Biochemist: The target is guanylate kinase from Actinomycetota: MIAKLVVLSGPSAVGKGTLASYIIEQNKDYELSVSATTRSPRPGEIDGISYRFVSEDEFSRMQQSNELLEWATVHGQHRYGTPRFPVEKALAEGKNVVLEIDVQGAFQVKKSFPEALLVFVNPPSFEELEARMEKRGTESPEDKLRRLETATSELSQADSFDFQVINDEVARCAQEVVDLVKSN

The starting minibinder is: SDDNPLDAGLPPEERARRRRLNREYRRMQQVLVGQRFLLMRQLRAVQDLGDAVDATGDPGLGRLRAAIPAAEAEILAQVRTVWNAYIAVRRLQ

Predicted starting complex, target first:
């Protein structure tokens, strides 16, 4: 079996992070990709575990040297990206790599790493997505509409992914992802 | 692709039938995606109309203002229906 880079994308409320964590915890031949960022660590964050914290100059060098599978600037302030070498090293060692990123990052990865398996994670129902979006309880109607518009746009791009899954139950969904990796 | 790798253990004729169904399911999903976009644009337009009415402050617009929440609710119900139809089609694949 050839080890695979598996990219998980989907709406922010769909539980991608929980799904990724479950896969890693239940499958010792899987590891999570650690993103690089130019922002400063927050309290409790550990370099090399939460993120790889790098300077603006080092990030720019990584961009220019094709050392990132994907990257983006968040709100014109801080950059985030996926370092290529740790992913390739893990794959060469026979470990599958899970990368949790947004839809635009997933398309960058597919371009720079065509062997990647892009998996889109759907919510189990509109009501479930809506309930998770309303958790704060003080949301304005405009904020709700914006989040629904964003989720609609993200879900419209699901057909461009190699596979789609439904996160109805984390254990079942995780096993479906693992099975898709084994079959490809 | 119309092939689902999880179907690899099925007999060849059943795999062919599944491929044909998956093509039709994909077409249904494409229609539903388009409908979701249209409904979201309508919902935005009705909410923007409500905002414009509120900003104007004209008491002559009271009947229009009173109708907006019902229009929003009807559109949102259709969004819910179309969204859940998409998920239902996904579950068959």
């Amino acid at each position: 079996m050839i080890a695979k880079l598996v990219v998980l994308s989907g709406p922010s409320a769909v539980g991608k992070g929980t799904l990724a964590s479950y896969i890693i915890e239940q499958n010792k031949d899987y590891e999570l990709s650690v993103s690089a960022t130019t922002r400063s660590p927050r309290p409790g964050e550990i370099d090399g575990i939460s993120y790889r914290f790098v300077s603006e100059d080092e990030f720019s060098r990584m961009q220019q040297s094709n050392e990132l599978l994907e990257w983006a600037t968040v709100h014109g302030q801080h950059r985030y990206g996926t370092p290529r070498f740790p992913v390739e090293k893990a794959l060469a060692e026979g470990k599958n790599v899970v990368l949790e990123i947004d839809v635009q990052g997933a398309f960058q990865v597919k371009k720079s790493f065509p062997e990647a398996l892009l998996v889109f994670v759907n919510p189990p129902s509109f009501e479930e997505l809506e309930a998770r979006m309303e958790k704060r309880g003080t949301e304005s109607p405009e904020d709700k509409l914006r989040r629904l518009e964003t989720a609609t746009s993200e879900l419209s791009q699901a057909d461009s992914f190699d596979f789609q899954v439904i996160n109805d139950e984390v254990a079942r969904c995780a096993q479906e992802v693992v099975d898709l990796v084994k079959s490809n | 692709s119309d092939d689902n790798p999880l179907d690899a253990g099925l007999p060849p004729e059943e795999r062919a039938r599944r491929r044909r169904l998956n093509r039709e399911y994909r077409r249904m999903q494409q229609v539903l995606v388009g409908q979701r976009f249209l409904l979201m644009r309508q919902l935005r337009a009705v909410q923007d109309l409500g905002d414009a009415v509120d900003a104007t402050g004209d008491p002559g617009l009271g009947r229009l203002r009173a109708a907006i929440p019902a229009a929003e609710a009807e559109i949102l119900a259709q969004v819910r229906t179309v969204w859940n139809a998409y998920i239902a089609v996904r579950r068959l694949q």

Structural biologist: Every verdict on binding here is computed from a predicted structure, so neither structures nor outcomes are measured.

Biochemist: Consider R44K, in the binder's first helix. R44 forms salt bridges with the target's E142 and E149, rests against L145 and lies near the like-charged R146. Does the swap raise, lower or preserve predicted binding?

Structural biologist: It lowers it sharply, so R44 stays. The mutant can't be placed on the target with confidence. Lysine keeps the charge, but probably lacks the reach and branched tip that let arginine span the glutamates.

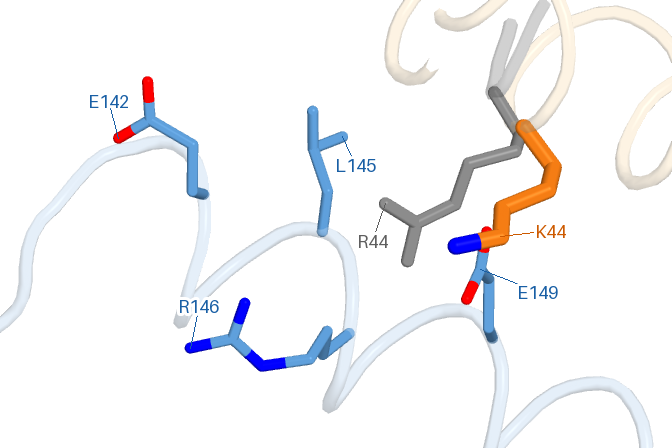
R44K beside target E142, L145, R146 and E149, with the old side chain gray, the new one orange and target residues blue. Dashes in these pictures mark polar contacts in a single prediction; only those that persist from model to model count as bonds in the text.

Biochemist: Q29, in the same helix, has no stable contact with the target. Following Q29R, how does the binder compare with the parent sequence?

Structural biologist: It's predicted to bind better, and becomes the parent sequence. R29 forms a salt bridge with the target's D159, whose backbone also gains a hydrogen bond from binder R26. Pairing with that acidic loop residue likely explains the gain.

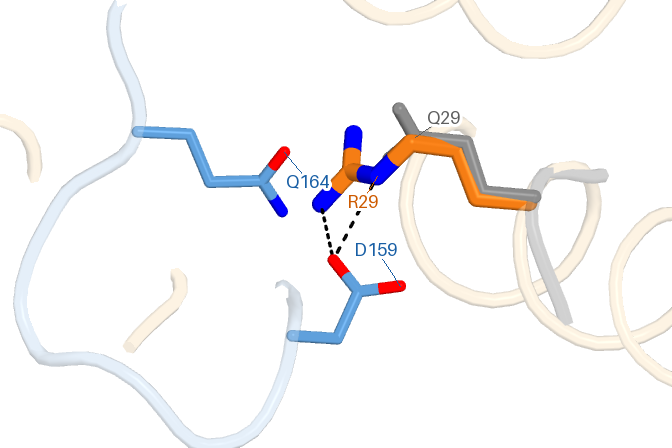
Q29R with target D159 and Q164.

Biochemist: In the binder's second helix, N84 hydrogen-bonds to the target's E127 and the backbone of F126. What's the predicted effect of N84S on binding?

Structural biologist: Negative. Serine makes no lasting contact, and binder R91 loses its hydrogen bond to the backbone of target P124. Serine is probably too short to reach asparagine's partners, so N84 stays.

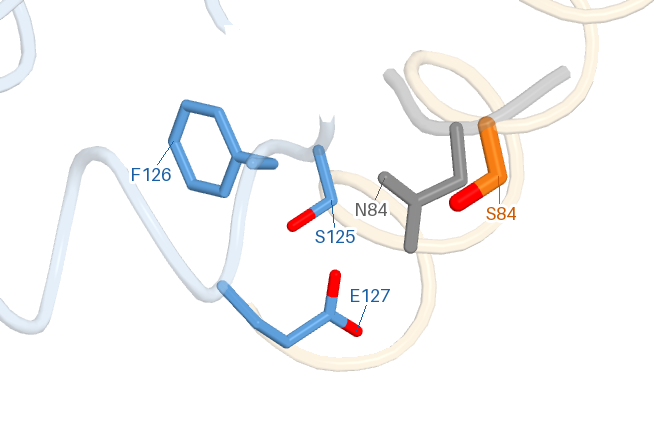
N84S with target S125, F126 and E127.

Biochemist: Further along, binder R90 lies against the target's Q164 and I166 and hydrogen-bonds to the Q164 backbone. Does R90N make the binder stick better?

Structural biologist: No, predicted binding stays roughly where it is, and the swap isn't kept. Asparagine touches the same residues and hydrogen-bonds to Q164, which suggests the charge is dispensable. Elsewhere, binder Q47 lets go of target P141 and E142.

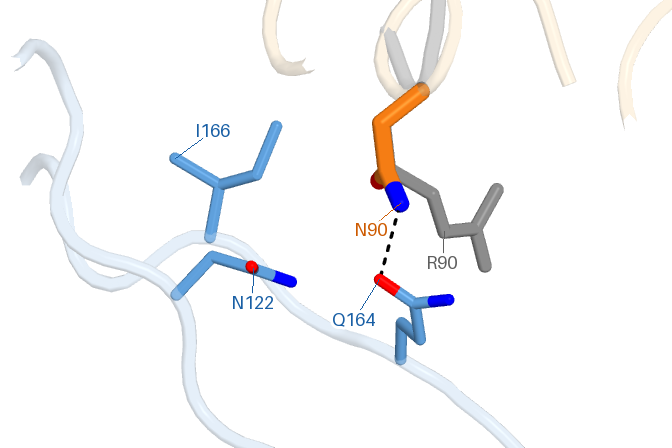
R90N with target N122, Q164 and I166.

Biochemist: W83, in the second helix, nestles among the target's F126, L129, A151, T152 and L155. What is the expected effect of W83V?

Structural biologist: It's expected to diminish binding greatly, so W83 stays. Valine reaches only F126. Binder F37 and M40 also lose contacts, and new ones from R36, R80 and Y86 don't compensate. A small side chain presumably leaves this largely hydrophobic pocket unfilled.

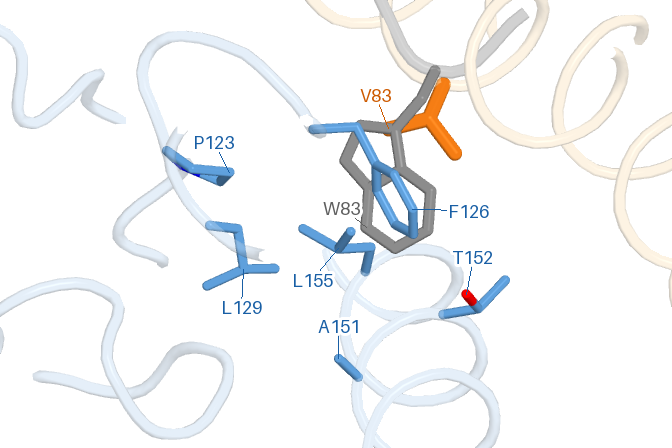
W83V with target F126, L129, A151, T152 and L155.

Biochemist: Consider R80E, a helical turn away. R80 touches the target's F126 and E127 and forms a salt bridge with E130. Does the swap raise, lower or preserve predicted binding?

Structural biologist: It lowers it, and R80 is retained. Glutamate still touches F126, but loses the salt bridge and sits near E127, where like charges probably repel. Binder Q47 also loses its contacts with target P141 and E142.

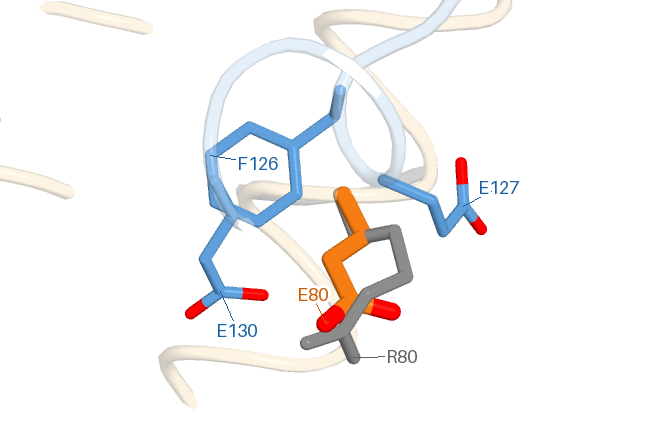
R80E with target F126, E127 and E130.

Biochemist: Binder R90 still lies along the target strand carrying Q164 and I166, with its backbone hydrogen bond to Q164. Following R90L, how does the mutant compare with the parent sequence?

Structural biologist: It's predicted to bind better, so R90L is carried forward with Q29R. Leucine gives up the hydrogen bond but touches target N122 as well as Q164 and I166. Since asparagine makes little difference, the benefit likely comes from nonpolar packing more than from removing the charge.

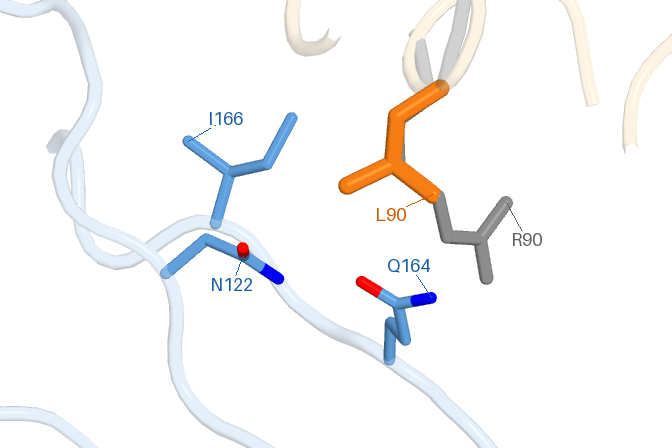
R90L with target N122, Q164 and I166.

Biochemist: R36, in the first helix, only grazes the target's T152, L155 and S156. What's the predicted effect of R36L?

Structural biologist: Positive, and strongly so. It joins the parent sequence. Leucine itself only brushes T152 and L155, but binder V33 and Y86 now meet L155, and binder Q47 hydrogen-bonds to the backbone of target P141. Binder D51 is no longer near the like-charged target E142, though Y86 loses a hydrogen bond to target D159, and R91 a salt bridge to target D168. Removing a bulky charge may let the helices settle around L155, since leucine's own contacts don't explain so large a gain.

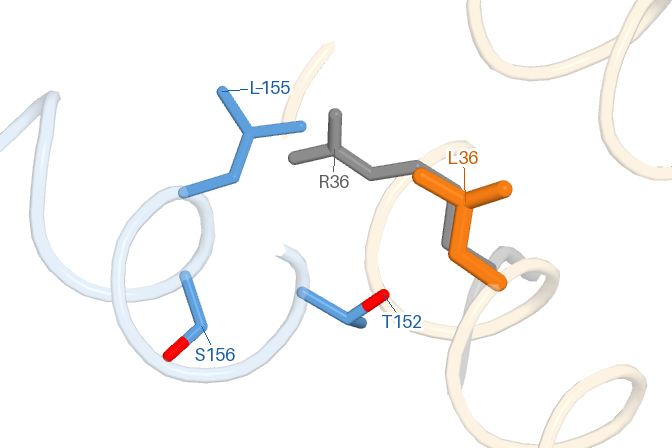
R36L with target T152, L155 and S156.

Biochemist: Near the end of the second helix, R91 hydrogen-bonds to the backbone of target P124 and leans on I166. Does R91Y make the binder stick better?

Structural biologist: No, predicted binding hardly moves, and R91 stays. Tyrosine keeps the I166 contact without the hydrogen bond, so that bond seems to matter little.

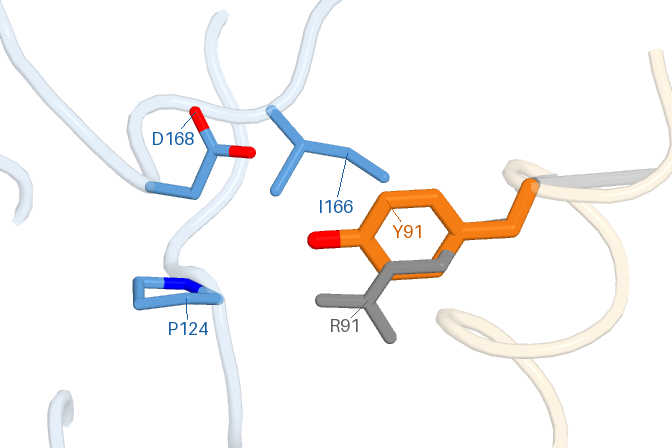
R91Y with target P124, I166 and D168.

Biochemist: D3, in the binder's opening loop, just skims the target's F163. What should I expect from D3E?

Structural biologist: It's expected to have no real effect, and isn't adopted. Glutamate finds no steady partner, and there is probably little to lose at this edge.

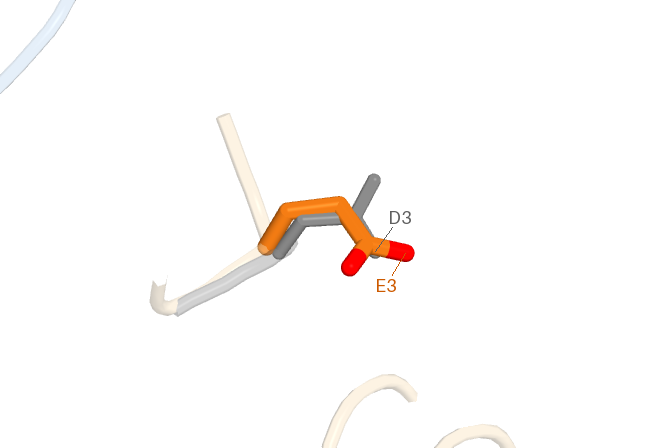
D3E, with no target residue close enough to show.

Biochemist: Consider L6M, in that loop. In the parent sequence, L6 has no consistent target contact. Does this raise, lower or preserve predicted binding?

Structural biologist: It preserves it, and L6 stays. Methionine doesn't engage the target either, which is likely why.

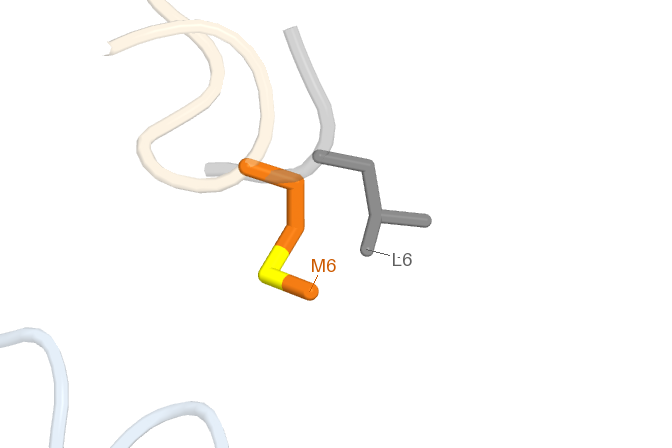
L6M, with no target residue near enough to draw.

Biochemist: M28, in the first helix, also lacks a stable target contact. Following M28E, how does the binder compare with the parent sequence?

Structural biologist: It's predicted to bind comparably, so M28 remains. Glutamate makes no contact either, and its charge is apparently too far from the target to matter.

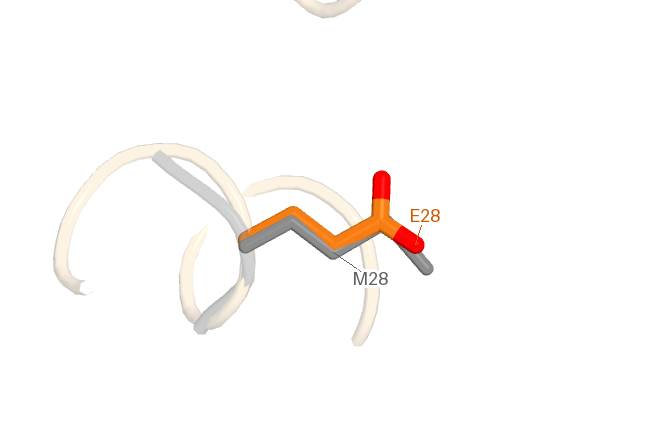
M28E, with no target residue within drawing range.

Biochemist: F37, in that helix, covers the target's T152, S153 and S156. What's the predicted effect of F37H?

Structural biologist: Neutral, and F37 stays. Histidine holds on to T152 alone, suggesting that contact with the serines adds little.

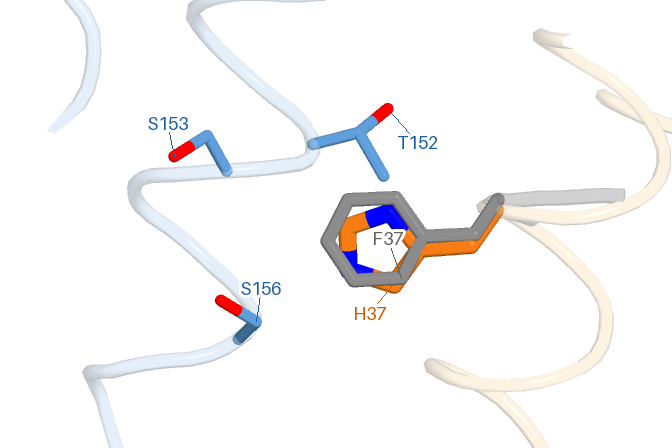
F37H with target T152, S153 and S156.

Biochemist: Y86, in the second helix, sits against target L155 and hydrogen-bonds to Q164. Does Y86R make the binder stick better?

Structural biologist: No, modelled binding is about level, so Y86 is kept. Arginine preserves those interactions and adds a hydrogen bond to target N122, while binder W83 trades target T152 for P123. A long side chain with a polar tip can apparently stand in for tyrosine.

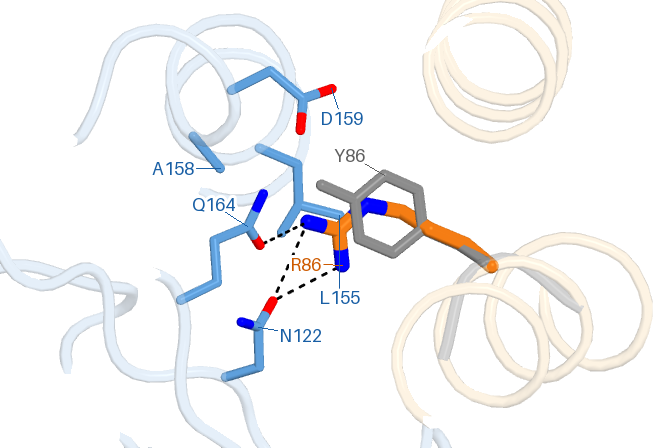
Y86R with target N122, L155, A158, D159 and Q164.

Biochemist: Q47, in the first helix, touches the target's P141 and L145 and hydrogen-bonds to the P141 backbone. What is the expected effect of Q47R?

Structural biologist: Essentially none is expected, and Q47 stays. Arginine loses the hydrogen bond and lies against target P141, E142 and L145 without forming a salt bridge. The changes may simply cancel.

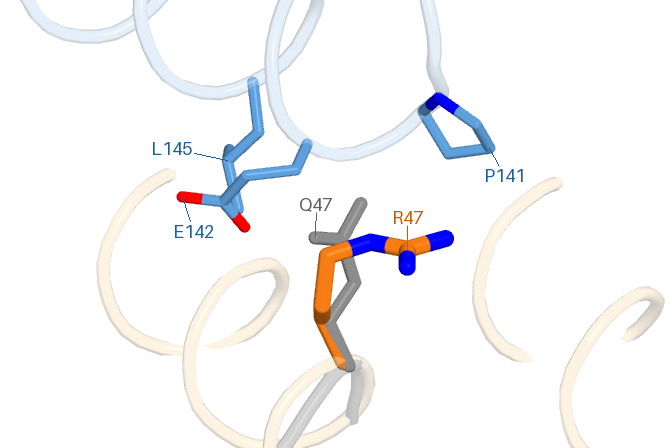
Q47R with target P141, E142 and L145.

Biochemist: Consider V79T, in the second helix, where valine contacts the target's F126. Does it raise, lower or preserve predicted binding?

Structural biologist: It preserves it, and the parent sequence stands. Threonine still meets F126, probably because its branched shape resembles valine's.

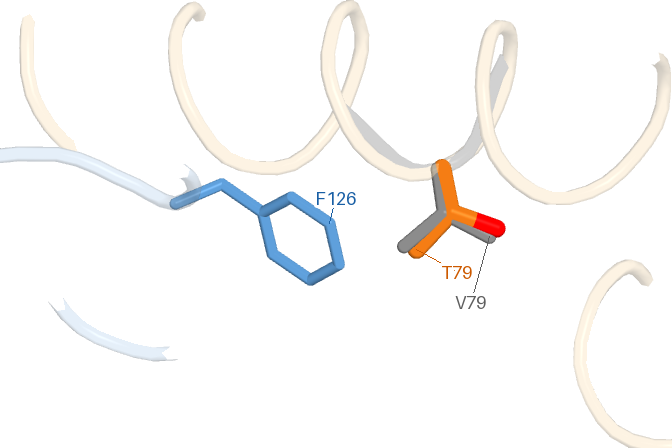
V79T with target F126.

Biochemist: Which design ranks best overall?

Structural biologist: The Q29R/R36L/R90L mutant, which has a confidently modelled interface and is predicted to bind far better than the start: SDDNPLDAGLPPEERARRRRLNREYRRMRQVLVGQLFLLMRQLRAVQDLGDAVDATGDPGLGRLRAAIPAAEAEILAQVRTVWNAYIAVLRLQ

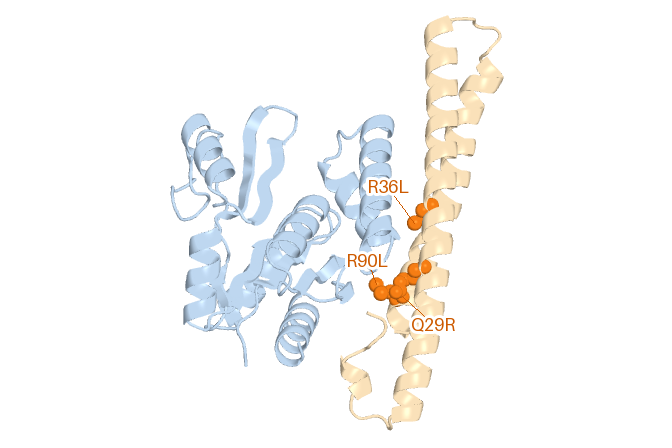
The whole final complex, with the target pale blue, the binder pale orange and the Q29R/R36L/R90L side chains as orange spheres.

Biochemist: So what does this target want from a binder?

Structural biologist: The predictions favor a large aromatic, W83, in the pocket between the target's F126 and L155, and arginines facing its acidic residues: R44 for E142 and E149, R80 for E127 and E130, and R29 for D159. They also favor asparagine at binder position 84 for hydrogen bonding, leucine at 36 near target L155, and leucine at 90 against target N122, Q164 and I166. Binder positions 37, 47, 79, 86 and 91 touch the target but tolerate the swaps tried, while those at 3, 6 and 28 offer nothing.

The predictions argue against shrinking W83 or N84, putting an acid at 80, or replacing R44 even with lysine. They also favor reserving arginine for places where it pairs with an acid, since leucine does better at 36 and 90.